Nanobody mutations against an RNA-binding S4 domain-containing protein

The target was an RNA-binding S4 domain-containing protein from Pseudomonadota.

Target sequence: MNDDAETRIDKWLWAARFFKTRGLAKTAIDGGHVHINGTRAKPARCVHPGDTLDLTIGERKITLVVAGLSNTRGPAPVAQQLYAETPESLARAEAARAERRLGQPVRTGGRPTKRDRRAIHRFNEGADR

Starting nanobody, numbered sequentially rather than by an antibody scheme: QVQLVESGGGLVQAGGSLRLSCAASGSISRYATWGWYRQAPGKQRELVAAIFAKDKTIYADSVKGRFTISRDNAKNTVYLQMNSLKPGDTAVYYCNLNWWRRDEKYDYWGQGTQVTVSS

Backbone model:
Amino acid sequence: MNDDAETRIDKWLWAARFFKTRGLAKTAIDGGHVHINGTRAKPARCVHPGDTLDLTIGERKITLVVAGLSNTRGPAPVAQQLYAETPESLARAEAARAERRLGQPVRTGGRPTKRDRRAIHRFNEGADR
Amino acid sequence: QVQLVESGGGLVQAGGSLRLSCAASGSISRYATWGWYRQAPGKQRELVAAIFAKDKTIYADSVKGRFTISRDNAKNTVYLQMNSLKPGDTAVYYCNLNWWRRDEKYDYWGQGTQVTVSS
Repeated sequence: MNDDAETRIDKWLWAARFFKTRGLAKTAIDGGHVHINGTRAKPARCVHPGDTLDLTIGERKITLVVAGLSNTRGPAPVAQQLYAETPESLARAEAARAERRLGQPVRTGGRPTKRDRRAIHRFNEGADR
Repeated sequence: QVQLVESGGGLVQAGGSLRLSCAASGSISRYATWGWYRQAPGKQRELVAAIFAKDKTIYADSVKGRFTISRDNAKNTVYLQMNSLKPGDTAVYYCNLNWWRRDEKYDYWGQGTQVTVSS
């Protein structure tokens, strides 16, 4: 019996710590906030290693690849090893974070330029230190 | 128990190419993930490329389009083809192999191979 073959998506999302409970995971799935390999998921749908998940959690859109399966919810560092967020998703999150920090500027005499936003973006994306 | 043996590192001029290989001894899961990581002096180890079950791949933005990860399941070997190398690619490159079974992670690392890209 190969125990690492599949896990229900609601249990996996809970084990990977995307939701505090399976009930919250089921609610997000029912609401259309979870896609597996481009297809809207149902709570009974299973995930497998290599699957791509698209999650919407609040304002965050997360794309990840499933690396491992677990039936238990371990601490955050262990849970984070169950998946790999894609670089495109990480870049999207950093861009959104940088835009929120800049906010809507209060205009008294000048506005950030596109060049200024790009420079701030590179700096805030944690460019190599 | 699994052991990983990396090869293919060395010194190369900017614009050149290298091919890294990492062979696993022992039994590995068909659901295993292979990864190449790198660490430059004074920096944290970072993911370069990974190949997951079903051949899904991920690349760091800094190497996308230049590096290609692939594997040969018959040889239990993963490869990293590195083209258009830049001095910023200079690092020790590590092979990683991992999978999960019964809520337990099996996680193996190679010894590292030096890649040096001269300008």

Every structure and every effect on binding described here was predicted by computation, not measured.

Trial 1. D103R changed a CDR3 aspartate that lay against target N71 and hydrogen-bonded to its backbone and to target S70. The modelled interaction became much weaker, and the starting design remained the template. No reliable binding arrangement emerged. A long, positive side chain probably could not fit where the short aspartate had met this target loop.

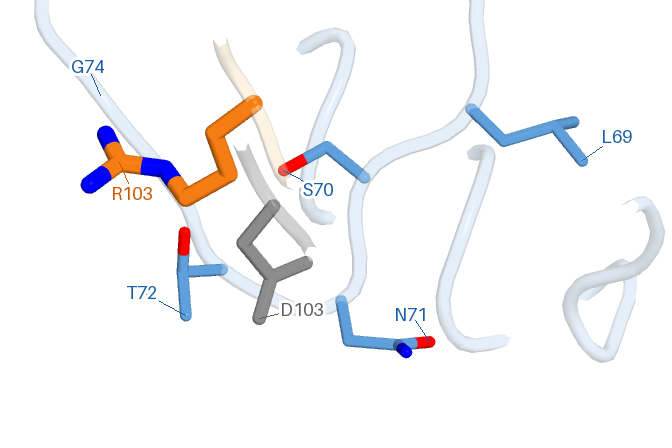
D103R near target S70, N71 and T72, with the old side chain in gray, the new one in orange and target residues in blue. Dashes in these pictures mark polar contacts in a single prediction; a bond that most other predictions lack is treated as absent in the text.

Trial 2. K54R, in CDR2, replaced a lysine that formed a salt bridge with D51 on a target strand. The modelled interaction grew stronger, and this variant became the template. Arginine kept the bridge and also rested against target H48. Its broad, flat guanidinium group likely added packing while preserving the charge pair.

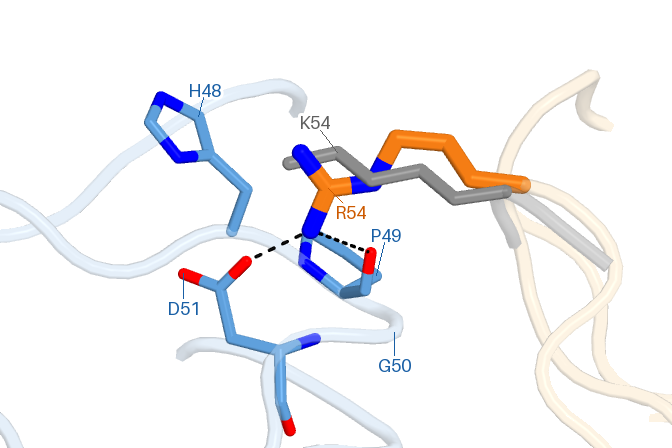
K54R beside target H48, P49, G50 and D51.

Trial 3. Y31R removed a CDR1 tyrosine that lay against target D4, A5 and P49. The result was a weaker modelled interaction, so the mutation was dropped. Arginine still touched D4 and P49 and made a salt bridge with D4, but lost A5. The new charge pair may not have repaid the cost of ordering a flexible side chain and stripping away its water.

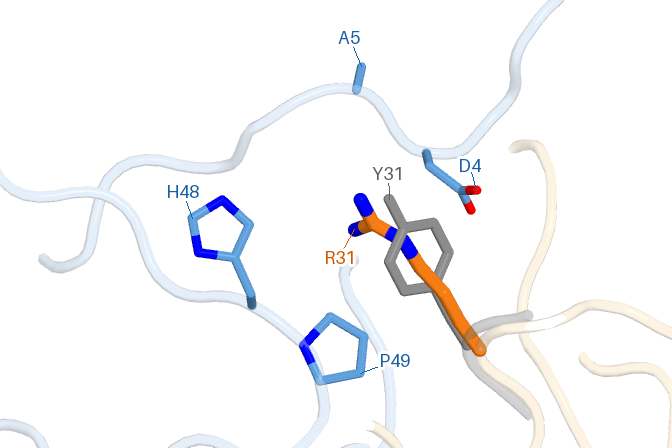
Y31R with target D4, A5, H48 and P49.

Trial 4. D107R reversed the charge of a CDR3 residue that had no lasting contact with the target. The modelled interaction weakened sharply, and the template was retained. Arginine reached G126 and A127 near the target's C-terminus, hydrogen-bonding to the G126 backbone. Meanwhile, binder F52 lost target A84 and binder W100 lost target V78, suggesting that the new contacts came at the expense of more useful hydrophobic packing.

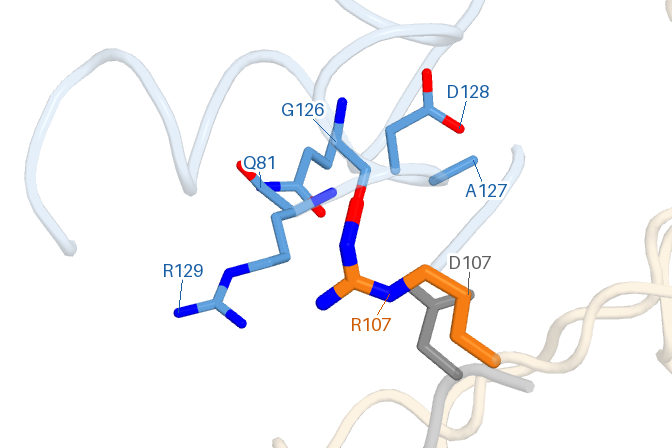
D107R with target Q81 and the stretch from G126 to R129.

Trial 5. R102L exchanged a CDR3 arginine that only grazed target D3. This left the modelled interaction far weaker, and arginine stayed. Leucine merely brushed target N71, while binder S29 and Y31 gained contacts with target D3 and binder D103 hydrogen-bonded to target T72. These contacts do not explain the loss, though a purely hydrophobic residue may be poorly suited to the target's acidic N-terminus.

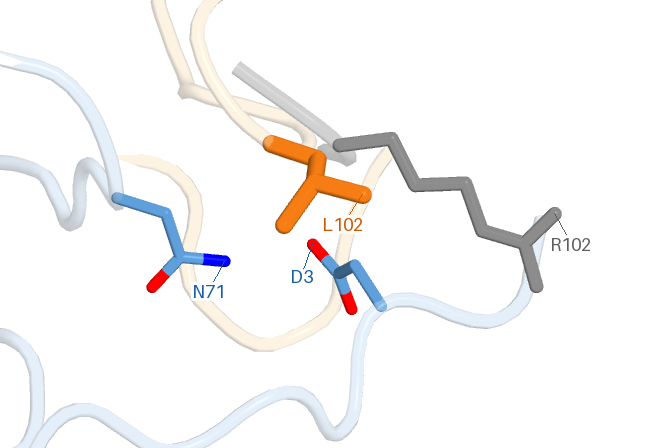
R102L with target D3 and N71.

Trial 6. Y31N put a small amide in place of the CDR1 tyrosine that touched target D4, A5 and P49. The modelled interaction was essentially unchanged, and the template kept its tyrosine. Asparagine touched only P49. The aromatic ring therefore seemed dispensable, and losing A5 was unlikely to be the whole explanation for Y31R, where length or charge may have mattered more.

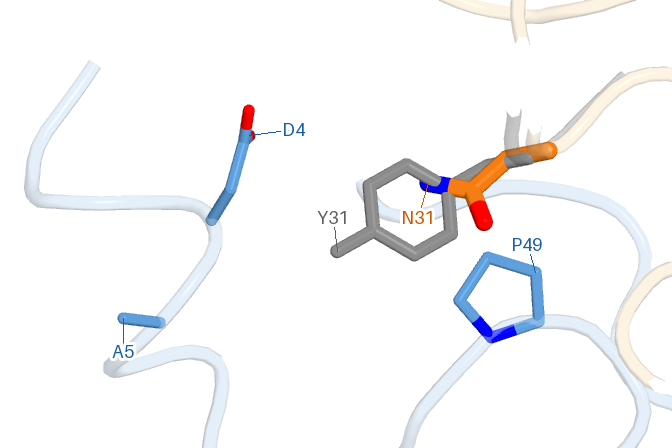
Y31N beside target D4, A5 and P49.

Trial 7. F52M altered the CDR2 phenylalanine that covered target V65, A67 and A84. A much weaker modelled interaction followed, and the mutation was discarded. The complex could not be placed with confidence. Methionine is hydrophobic too, but its flexible chain probably could not replace a rigid, flat ring across these small nonpolar side chains.

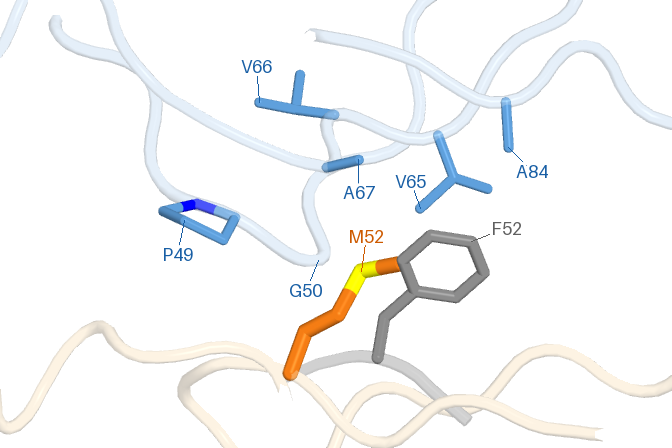
F52M with target V65, A67, A84 and their neighbours.

Trial 8. K105Y, in CDR3, replaced a lysine that both touched and hydrogen-bonded to Q81 on a target helix. The modelled interaction strengthened, and the mutation joined K54R in the template. Tyrosine preserved both kinds of contact. In addition, binder W100 gained a hydrogen bond to the Q81 backbone, and binder K56 met target G50. A stiffer side chain still capable of hydrogen bonding may have helped seat CDR3 against the helix.

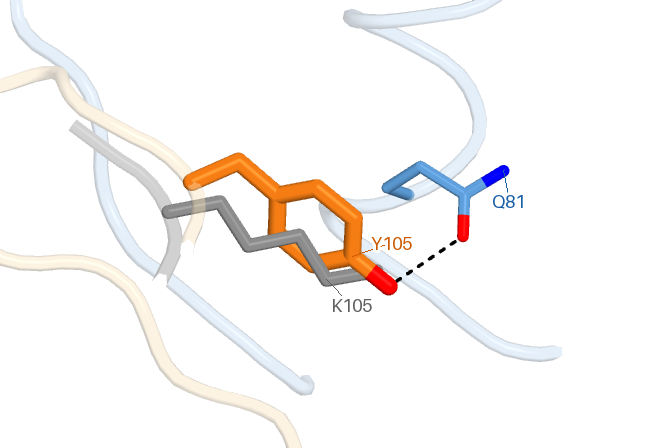
K105Y beside target Q81.

Trial 9. W100E changed the CDR3 tryptophan that spanned target G68, S70, V78, Q81 and L82 and hydrogen-bonded to the Q81 backbone. The modelled interaction became far weaker, so tryptophan was kept. No dependable pose was found. Glutamate lacks both the broad ring and its hydrogen-bond donor, and would presumably bring an unpaired charge up against nonpolar V78 and L82.

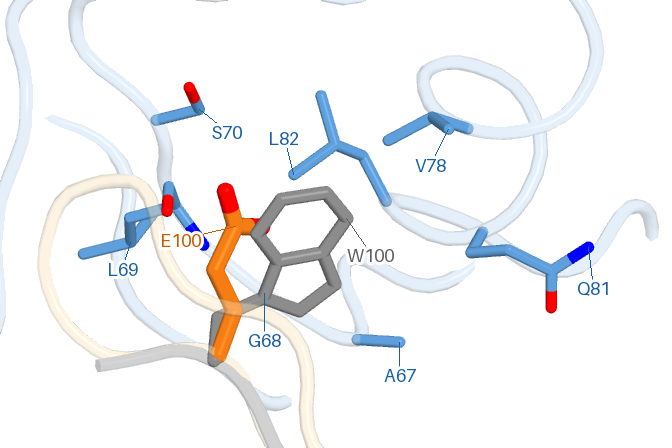
W100E laid onto the template's pose, with target G68, S70, V78, Q81 and L82.

Trial 10. F52P put proline in place of the CDR2 ring that rested on target V65, A67 and A84. It greatly weakened the modelled interaction and was not carried forward. The binder's placement was uncertain. Proline probably covered too little of the patch, and its restricted backbone may also have distorted CDR2.

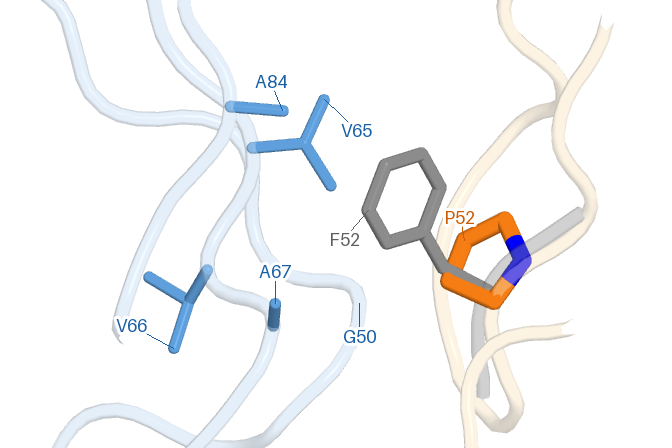
F52P laid onto the template's pose, near target V65, A67 and A84.

Trial 11. Y105L replaced the CDR3 tyrosine that lay against target Q81 and hydrogen-bonded to it. The modelled interaction came out weaker, leaving tyrosine in the template. Leucine still touched Q81 but made no hydrogen bond. Since lysine and tyrosine had both made one, the position seemed to benefit from a polar group as well as packing.

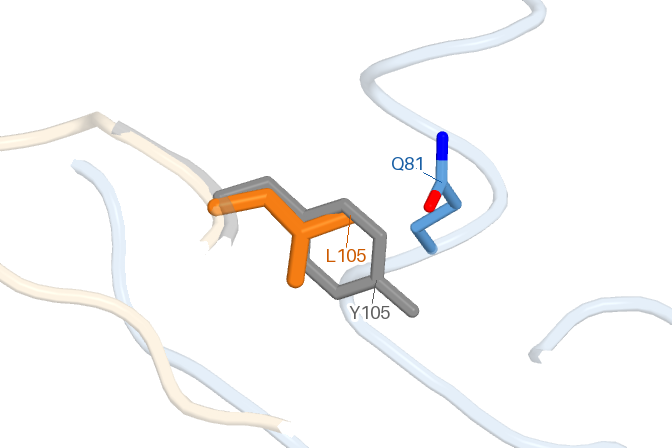
Y105L beside target Q81, with the old binder laid onto the new pose.

Trial 12. D103S shortened the CDR3 aspartate that hydrogen-bonded to target S70 and the N71 backbone. The modelled interaction became stronger, and serine entered the template alongside R54 and Y105. Serine kept the bond to N71 and packed against S70 instead of bonding to it. The binder also shifted, and the backbone of its R102 gained a hydrogen bond to target D4. Taken with D103R, this suggested that the target loop best accommodated a small, neutral, polar residue.

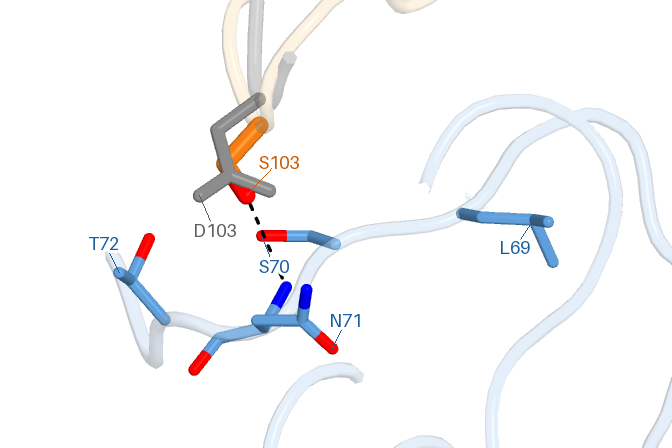
D103S with target L69, S70, N71 and T72.

Trial 13. R54T removed the CDR2 arginine that now formed both a salt bridge with target D51 and a hydrogen bond to the backbone of target P49. The modelled interaction was greatly weakened, and arginine was retained. The variant had no convincing docked arrangement. Threonine is short and uncharged, so it presumably could not supply the pairing with D51 that lysine and arginine had shared.

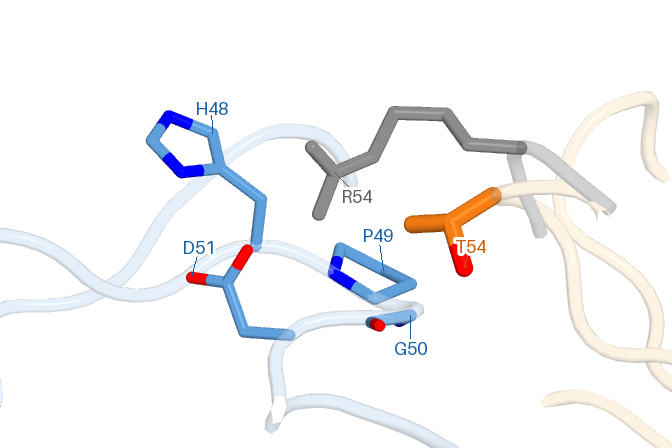
R54T laid onto the template's pose, near target H48, P49, G50 and D51.

Trial 14. F52I introduced a branched side chain where the CDR2 phenylalanine met target V65, A67 and A84. The modelled interaction proved much weaker, and the template stood. Isoleucine reached only A67, and the pose moved. Binder Y31 lost target D4 and A5, and binder R54 lost its bond to target P49, although binder Y105 gained target V78. Together with methionine and proline, this implied that the ring's shape helped position the whole binder.

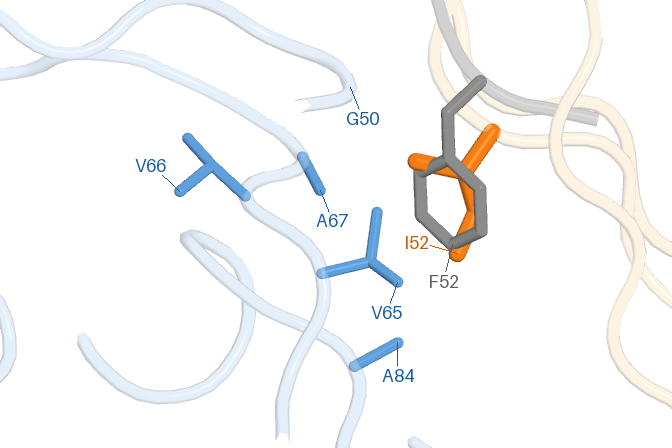
F52I with target G50, V65, V66, A67 and A84.

Trial 15. R102Y replaced the CDR3 arginine whose backbone hydrogen-bonded to target D4. The modelled interaction weakened, so the mutation was set aside. Tyrosine only skimmed target D3 and D4, and the backbone bond disappeared as the pose shifted, while binder S103 gained a hydrogen bond to target S70. Like leucine, a largely hydrophobic ring may have been a poor match for these acidic neighbours.

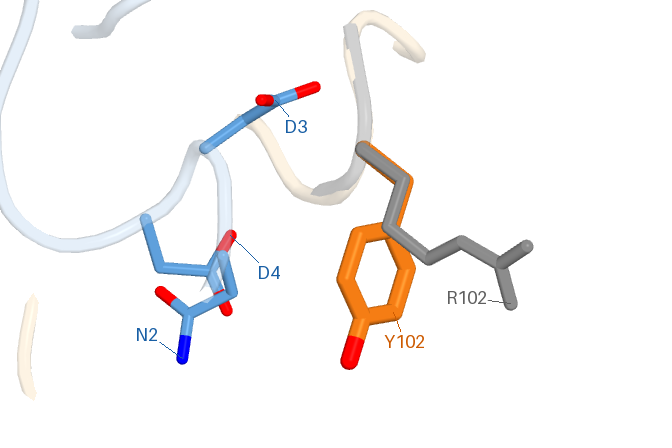
R102Y near target N2, D3 and D4.

Trial 16. I58A trimmed a CDR2 isoleucine that rested against P87 in a target helix. The modelled interaction turned far weaker, and isoleucine stayed. No trustworthy pose was obtained. Alanine was probably too short to reach the proline ring, though isoleucine may also have supported the binder's own CDR2 structure.

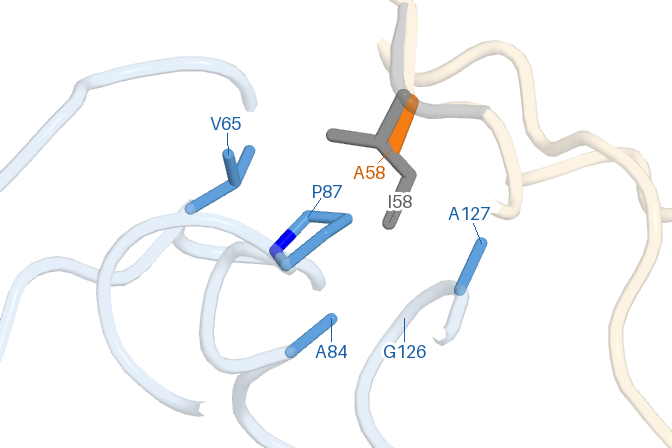
I58A laid onto the template's pose, with target V65, A84 and P87.

Trial 17. R102H placed histidine at the CDR3 position whose backbone hydrogen-bonded to target D4. The modelled interaction stayed about the same, and the template was left as it was. Histidine made only glancing contact with target D3 and D4. It lost the backbone bond just as tyrosine had, so that loss alone could not account for R102Y. A polar side chain able to carry positive charge may be sufficient here.

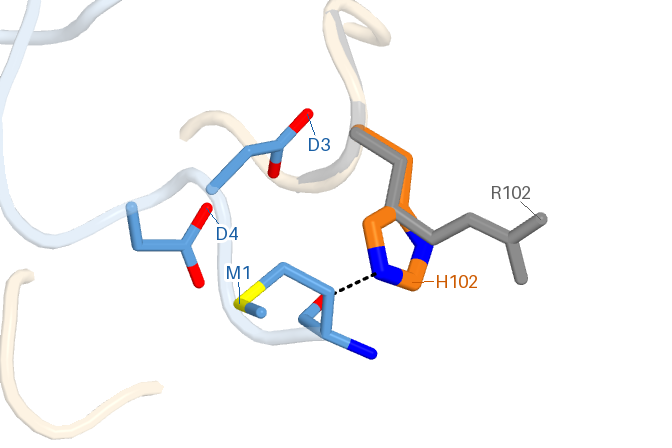
R102H near target M1, D3 and D4.

The best design overall carried K54R, K105Y and D103S. Its modelled interaction was much stronger than that of the starting nanobody, and its interface was predicted with confidence.

Final sequence: QVQLVESGGGLVQAGGSLRLSCAASGSISRYATWGWYRQAPGKQRELVAAIFARDKTIYADSVKGRFTISRDNAKNTVYLQMNSLKPGDTAVYYCNLNWWRRSEYYDYWGQGTQVTVSS

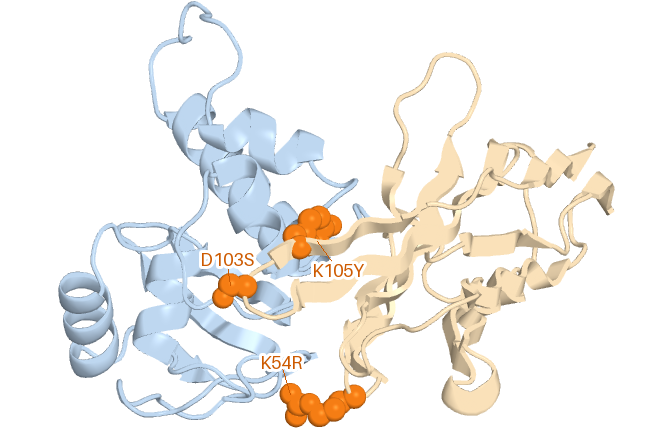
The whole final complex, with the target in pale blue, the binder in pale orange and the side chains that differ from the start as orange spheres.

For this target, the predictions favor hydrophobic contacts flanked by well-placed polar groups. Binder F52 supplied a flat aromatic ring over target V65, A67 and A84, and binder I58 a sizeable nonpolar side chain against target P87. Binder W100 covered the surface running from target G68 and S70 to V78, Q81 and L82. Every replacement tried at these positions greatly weakened predicted binding.

Around them, the predictions favor a long, positive side chain at binder position 54, preferably arginine, to pair with target D51. They favor a small, neutral, polar residue at binder position 103 against target S70 and N71, and tyrosine at position 105 to pack and hydrogen-bond with target Q81. Binder position 102 accepted arginine or histidine near the target's acidic N-terminus, and position 31 accepted tyrosine or asparagine. Other contacts, including binder K64 with target E88 and binder L47 with target F123, were never tested by mutation.

The predictions argue against shrinking the hydrophobic anchors, removing the charge at binder position 54, or placing leucine at 102 or 105 or tyrosine at 102. They also disfavor arginine at binder positions 31, 103 and 107, even where it makes a new salt bridge or hydrogen bond.